# Antibody Fv design against the SixA phosphatase

The target was SixA, a putative phosphohistidine phosphatase from Calditerrivibrio nitroreducens.

Target sequence: MKVYFIRHAIAMEREEWKDDDLKRPLTKDGIKKFKSFFKKISRSLKKPDLLIASEAERSIATAKIIARIYDIDYKIDNRINPGADIMQYKLLLDEMADNNINSVAIVGHEPDLSNFISFYIAETALSLKLKKGAIVYVKDKVLYGLIQPDLI

Starting Fv, numbered sequentially along each chain: VH: EVQLVQSGAEVKKPGESLKISCKGSGYTDDDVVIGWVRQMPGKGLEWMGVIYPDESFIRYSPSFQGQVTISADKSISTAYLQWSSLKASDTAMYYCARNDGEDDGNYNTIQLAVWGKGTTVTVSS VL: QSVLTQPPSASGTPGQRVTISCSGSSSNSRSIIFYWYQQLPGTAPKLFIYRDDERASGVPDRFSGSKSGTSASLAISGLRSEDEADYYCAAFYLPKFLLVFGTGTKVTVL

Structure prediction before any mutation:
Amino acid sequence: MKVYFIRHAIAMEREEWKDDDLKRPLTKDGIKKFKSFFKKISRSLKKPDLLIASEAERSIATAKIIARIYDIDYKIDNRINPGADIMQYKLLLDEMADNNINSVAIVGHEPDLSNFISFYIAETALSLKLKKGAIVYVKDKVLYGLIQPDLI
Amino acid sequence: EVQLVQSGAEVKKPGESLKISCKGSGYTDDDVVIGWVRQMPGKGLEWMGVIYPDESFIRYSPSFQGQVTISADKSISTAYLQWSSLKASDTAMYYCARNDGEDDGNYNTIQLAVWGKGTTVTVSS
Amino acid sequence: QSVLTQPPSASGTPGQRVTISCSGSSSNSRSIIFYWYQQLPGTAPKLFIYRDDERASGVPDRFSGSKSGTSASLAISGLRSEDEADYYCAAFYLPKFLLVFGTGTKVTVL
Repeated sequence: MKVYFIRHAIAMEREEWKDDDLKRPLTKDGIKKFKSFFKKISRSLKKPDLLIASEAERSIATAKIIARIYDIDYKIDNRINPGADIMQYKLLLDEMADNNINSVAIVGHEPDLSNFISFYIAETALSLKLKKGAIVYVKDKVLYGLIQPDLI
Repeated sequence: EVQLVQSGAEVKKPGESLKISCKGSGYTDDDVVIGWVRQMPGKGLEWMGVIYPDESFIRYSPSFQGQVTISADKSISTAYLQWSSLKASDTAMYYCARNDGEDDGNYNTIQLAVWGKGTTVTVSS
Repeated sequence: QSVLTQPPSASGTPGQRVTISCSGSSSNSRSIIFYWYQQLPGTAPKLFIYRDDERASGVPDRFSGSKSGTSASLAISGLRSEDEADYYCAAFYLPKFLLVFGTGTKVTVL
């Protein structure tokens, strides 16, 4: 199974946001930067069978950009919410495999995302830096790429 | 250079509340991880928990879960450790520590690279 | 819940090699990342070894870390009087995302 692990795009600073953290939005600049970045990547990175966001607005808004570029839908799953137990990521992926999903994109949060990726492909801590908007491409637990927005 | 400045020494009575602080200076990274460590007089180091303020992620040691509250205010670059009701057994030195922005370890681990000088808390009748 | 056990003390004369063991338990040794900290009297701990065997910036090359199964070791070669301190191992456990300190070892230079 192919998995795209995606960190949400640049959000408003937490101290500037006075409502529920799950409602904290992407910045206008963050939307623009991620859209430009992902349009370039989508030329080589094929659309997934399934696109999943957390309940956080910053994840949903990032997924909406991806969904529009690929002309696909997305689903919301609270198992990848900020601060979730990383074994919830495993349960989600196991369900996708059980349902014969060949590829899935997950828009998640740090440090849960890096921690799960390290567990998933290596069963040890890896030295990973996932900037906001970064994409990690894994196939059958083999790392194929880590793509940072500021590298292209 | 990253530095952590901790609040001053505290002398308290059992049953009182307390909130101590750890203020960062010179840091600019969104991926800050701040940990709290207790050292009882003449004893070793005990990891209490960690906070990742950007994502509102908090993880407690099982020994301290429900005993303390870890929080942060990113707008003033400050992490907090708080007790609702102190006990005499809370008498200790409390350190905050954080990951290094210069990658000398794994970002997805609890690397305590930069340490504050500590806050002495004394709880006595 | 894991306990990291260290000898309470270790000693050597200047120039000797001193080793400090750190013993824990786990179902998978790849799930554990070891660190070593030096604590001089009256000061905060300082990171010496990270990721099992990597020296932190500014740490002399006479300090070396190693990992064997669920255990770790710190070696100090060419022992010097300034090495007299308390030394703590720590282990990070994946996937639980937990840190545990060892019991500590007081190193004395004779």

All structures and binding outcomes here were predicted by computer modelling of the interface, and none was measured.

1. VH S56W + VH F57W + VL L94S + VL P95N gave a poorer predicted binder than the starting design, which remained the parent. VH S56 had hydrogen-bonded to target R14, and VH F57 had rested on target G83 and P111. VL L94 and P95 had covered a patch around target F119. The variant could not be placed reliably, so crowding by the tryptophans and loss of nonpolar contact in CDR-L3 were only possible causes.

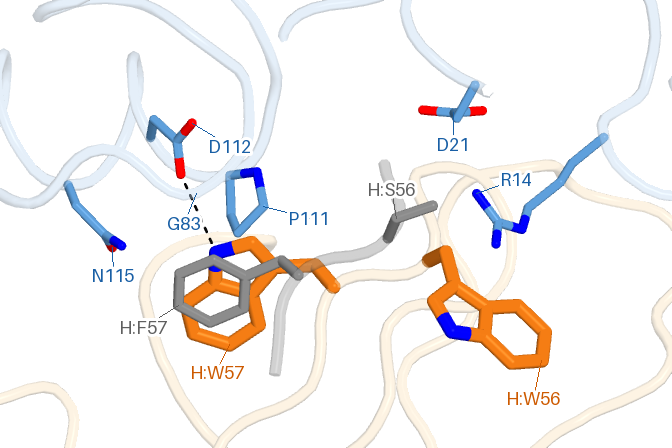
VH S56W + VH F57W near target R14, D21, G83 and P111, with old side chains gray, new ones orange and target residues blue. Only one of the repeated predictions is pictured each time, with dashes for its possible hydrogen bonds; the text counts only contacts that most of the models share.

2. VH V33F + VL E54N strengthened the modelled interaction, and this design became the parent. Neither position, in CDR-H1 and CDR-L2 respectively, held a steady contact with the target before or after, so the contacts at this step did not explain the gain.

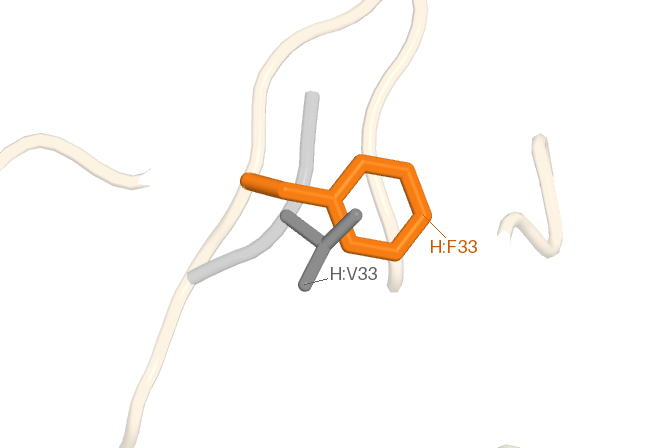
VH V33F, with no target residue near enough to be drawn.

3. VL Y93H + VL L94M made a better predicted binder and were carried forward. In CDR-L3, L94 had lain against target N115, F119 and T124. The methionine touched target S118, F119, T124 and A125, while its backbone hydrogen-bonded to N115. The longer, flexible side chain may have fitted this patch better. VL position 93 had no lasting contact in either form, although an indirect contribution was possible.

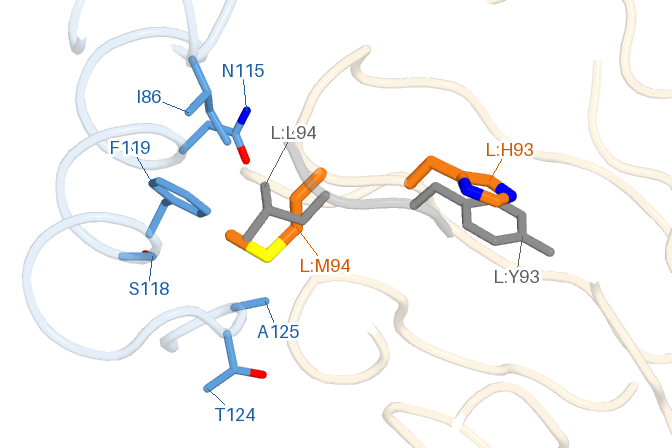
VL Y93H + VL L94M beside target N115, S118, F119, T124 and A125.

4. With VH Y107E + VH N108R, the modelled interaction got weaker, and the parent was retained. In CDR-H3, Y107 had leaned on target L128 and K129 and hydrogen-bonded to the L130 backbone, whereas the glutamate found no steady partner. VH R108 gave up the asparagine's hydrogen bonds to target S118 and L126. It gained one to target S114 and a salt bridge to E110, but also came close to target R7. Lost contacts or repulsion may have outweighed the new bonds.

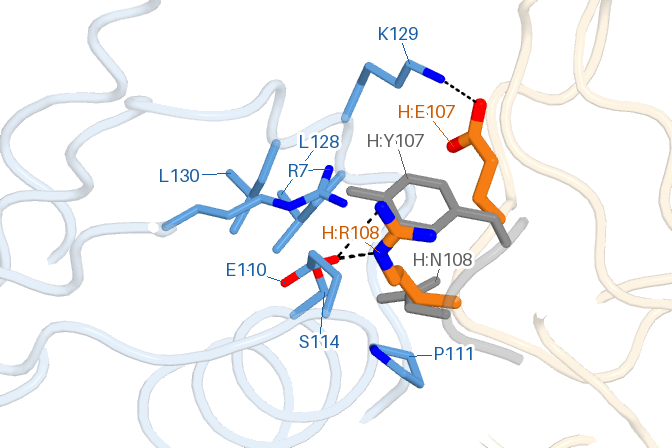
VH Y107E + VH N108R among target R7, E110, S114, L128, K129 and L130.

5. VH S56L + VH G105P + VH N106G + VH Y107G produced a better predicted binder, the new parent. In CDR-H2, L56 exchanged the serine's hydrogen bonds to target R14 and D21 for packing against both. The three new CDR-H3 residues only grazed target L126 to K129, so the tyrosine's contacts were dispensable in this setting. VL F92 also gained contact with target A125. Leucine packing or a reshaped loop could have helped, but the step did not separate them.

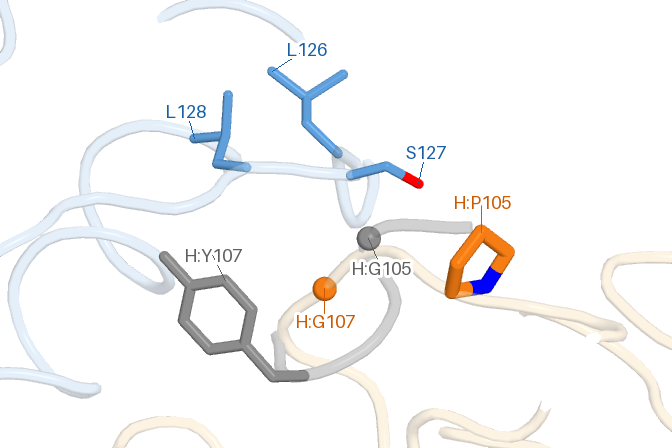
VH G105P + VH Y107G near target L126, S127 and L128, with the old binder overlaid on the new pose.

6. VH Y52K + VH R59H made the modelled interaction far weaker and were discarded. In CDR-H2, Y52 had lain across target E110 and P111. The lysine kept only the E110 contact and brought a positive charge near target R7. VH H59 lost the arginine's hydrogen bond to the target G83 backbone. Either replacement could have been costly, since an aromatic ring suits a proline surface and histidine lacks arginine's reach.

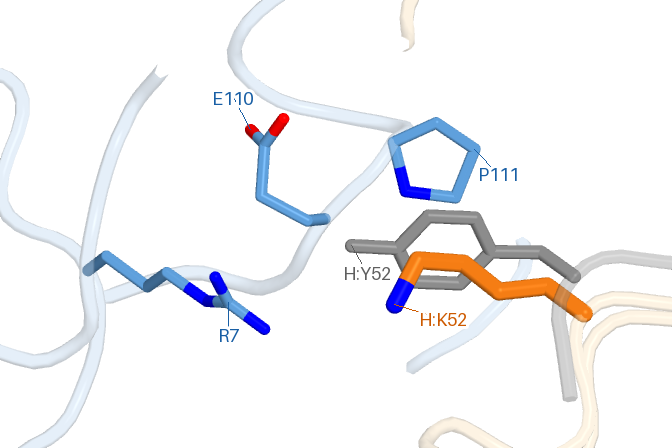
VH Y52K with target R7, E110 and P111.

7. VH D54A + VL F92L yielded a much poorer predicted binder, leaving the parent in place. VH D54 had formed salt bridges with target R7 and K132, whereas the alanine made only a backbone hydrogen bond to target R24. VL L92 lost the phenylalanine's contact with target A125. Removing a carboxylate from between two basic residues seemed the likelier cause, even though it also removed a like charge near target E13.

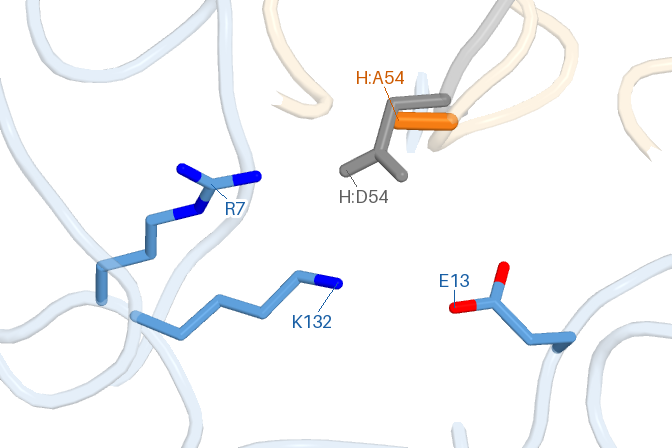
VH D54A with target R7, E13 and K132.

8. After VH D31N + VH L56H + VH P105L + VH G106A, the modelled interaction was weaker, and none was kept. In CDR-H1, the neutral N31 still touched target K129 but lost the salt bridge, and neighbouring D30 lost its bridge to target K132. VH H56 contacted target R14 but no longer D21, while the CDR-H3 positions stayed marginal. Reduced charge pairing may have contributed.

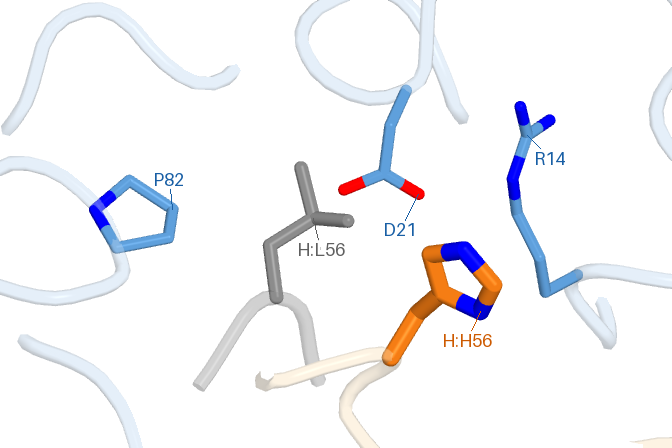
VH L56H near target R14, D21 and P82.

9. VH L56Y + VH P105Q left predicted binding about the same, and the parent stood. The tyrosine kept the leucine's contact with target R14 but not D21. VH Q105 skimmed target S127 and L128, where the proline had skimmed K129. VH E55 regained a salt bridge to target R7, while VH D29 and D30 lost theirs to target lysines. Either both positions were tolerant or the gains and losses cancelled.

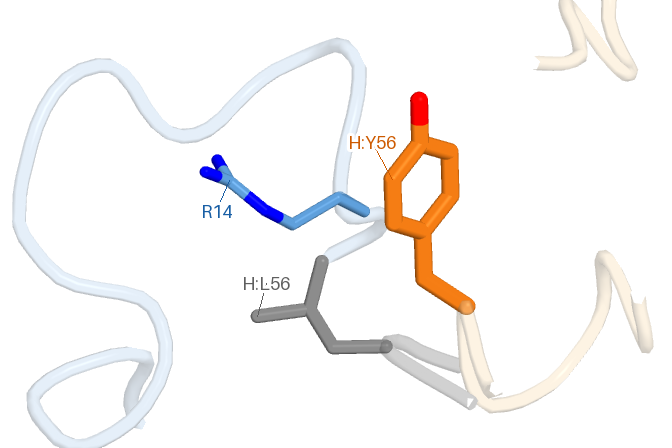
VH L56Y beside target R14, with the old binder overlaid on the new pose.

10. VH D100N made no appreciable difference to the modelled interaction and was not adopted. Neither side chain at this CDR-H3 position engaged the target steadily, which suggested that the charge mattered little in this parent.

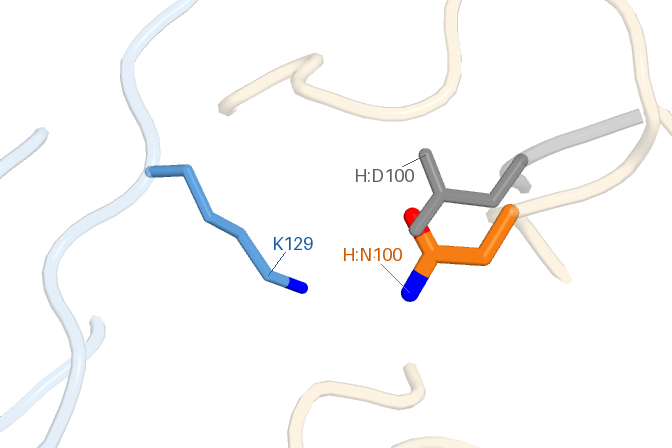
VH D100N and target K129.

11. VH F33V + VH L56S + VH T109V + VL M94L resulted in a far poorer predicted binder and were dropped. Three of these replacements restored starting residues. VH F33, which by now rested on target P111, lost that contact as valine. VH S56 scarcely reached target R14 and D21, and VL L94 lost the methionine's contacts with target S118 and E123 while gaining N115. VH position 109 only brushed target A125 either way. The result suggested that the earlier replacements mattered as a group.

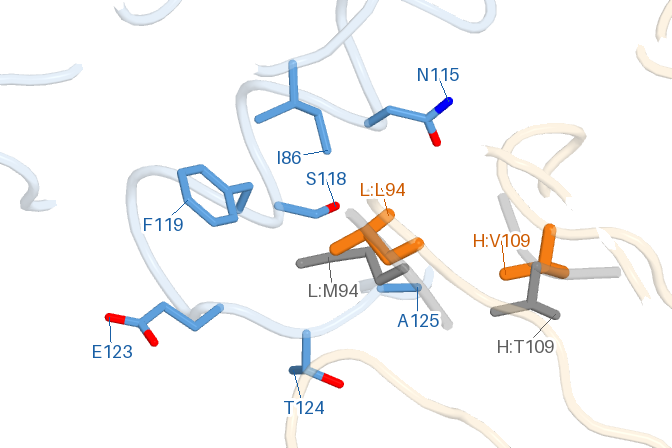
VH T109V + VL M94L near target N115, S118, F119 and E123 to A125.

12. VH Y52M + VH D54N + VH D100F + VL F97I weakened the modelled interaction greatly, so the parent stayed. In the parent, VH Y52 covered target E110 and P111, VH D54 bridged target R7 and K132, and VL F97 touched target N115. VH D100 had no stable partner. No dependable structure emerged for the variant, but the outcome agreed with steps 6 and 7, which also removed VH Y52 or D54.

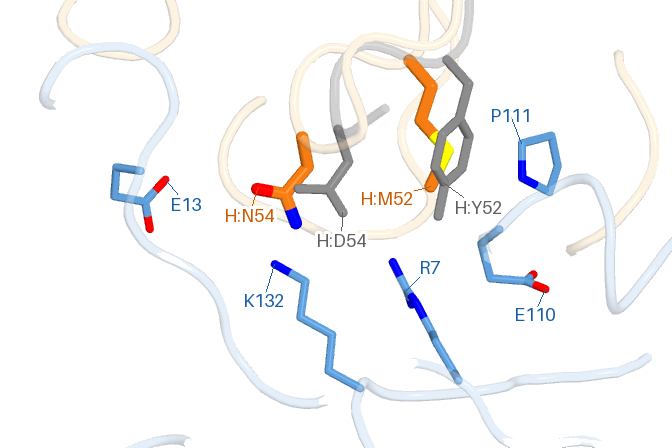
VH Y52M + VH D54N with target R7, E13, E110, P111 and K132.

13. The variant with VH D30I + VH Y52H + VH L56M + VL R51S was a much poorer predicted binder and was set aside. VH D30 had paired with target K132, VH Y52 and L56 had supplied packing, and VL R51 had hydrogen-bonded to target A125 and S127. The new binding geometry was too uncertain to interpret, although a large loss again accompanied replacement of VH Y52.

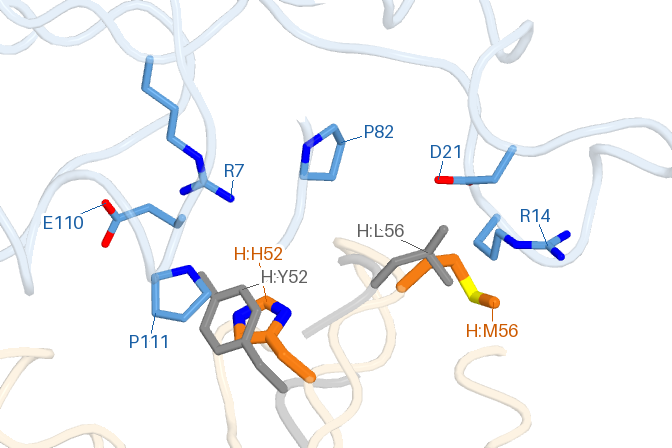
VH Y52H + VH L56M near target R7, R14, D21, E110 and P111.

14. With VL I33Y + VL P95A, the modelled interaction became far weaker, and the parent was unchanged. In CDR-L1, I33 had made only glancing contact, whereas the tyrosine pressed against target A125 and hydrogen-bonded to its backbone. VL R51 and F92 both lost their contacts with that residue. VL position 95 stayed at the fringe of target I86. The bulky ring may have crowded its neighbours, or losing proline may have loosened CDR-L3, but the contacts did not clearly explain so large a drop.

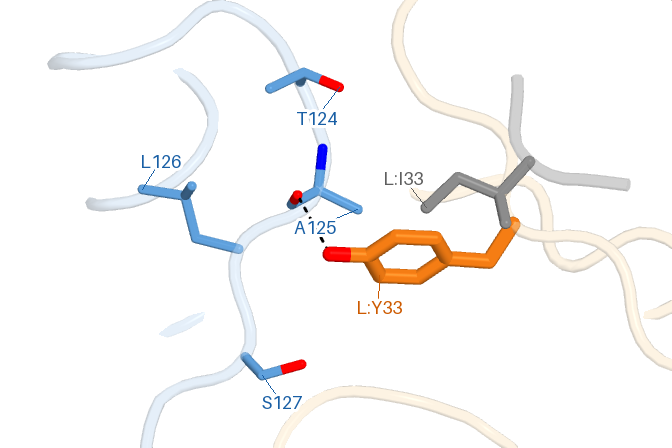
VL I33Y beside target T124, A125, L126 and S127.

15. VL R51H gave a better predicted binder and was kept. In CDR-L2, the arginine had hydrogen-bonded to target S127 and the A125 backbone, while the histidine simply sat against A125. VH N108 exchanged contacts with target S114 and S118 for hydrogen bonds to E110 and the L128 backbone. VL S31 reached target F119, and VH D31 lost its bridge to target K129. The shorter, largely neutral side chain may have let the surrounding loops settle more favorably.

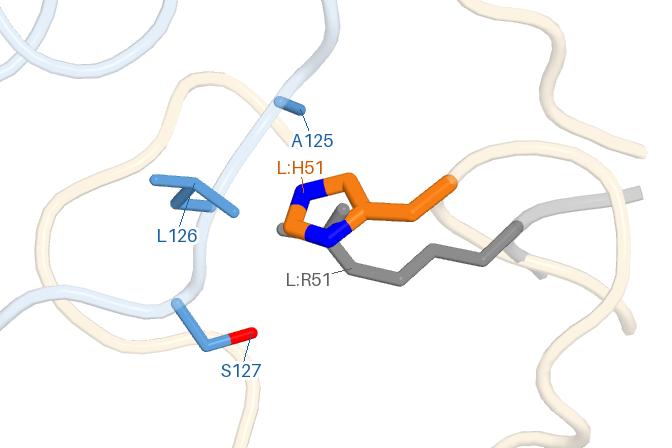
VL R51H beside target A125, L126 and S127.

The best design came from step 15 and was a far better predicted binder than the start. It carried V33F + S56L + G105P + N106G + Y107G in VH and R51H + E54N + Y93H + L94M in VL.

Final Fv: VH: EVQLVQSGAEVKKPGESLKISCKGSGYTDDDVFIGWVRQMPGKGLEWMGVIYPDELFIRYSPSFQGQVTISADKSISTAYLQWSSLKASDTAMYYCARNDGEDDPGGNTIQLAVWGKGTTVTVSS VL: QSVLTQPPSASGTPGQRVTISCSGSSSNSRSIIFYWYQQLPGTAPKLFIYHDDNRASGVPDRFSGSKSGTSASLAISGLRSEDEADYYCAAFHMPKFLLVFGTGTKVTVL

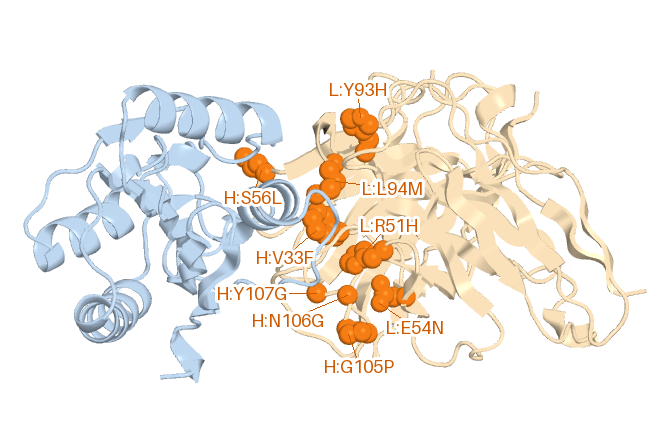
The final complex, with the target pale blue, the binder pale orange and side chains that differ from the start as orange spheres.

The predictions favored acidic residues facing the target's basic ones. In the final model, VH D54 paired with target R7 and K132, VH E55 with target R24 and R58, VH D31 with target R7, and VH D29 with target K129. They also favored aromatic rings at VH 33, 52 and 57 around target P111, and a side chain such as leucine at VH 56 against target R14. In CDR-H3, asparagine at VH 108 provided hydrogen bonds, while VH 105 to 107 needed no large side chains. The preferred light chain placed methionine at VL 94 on the target patch of S118, F119 and T124. It also set histidine at VL 51 against target A125, the only gain traced to a single replacement.

The predictions argued against replacing VH Y52 or D54, bringing positive charge near target R7, and combining a bulky ring at VL 33 with loss of VL P95. Each of these cautions came from steps with several replacements, so the individual contributions remained uncertain.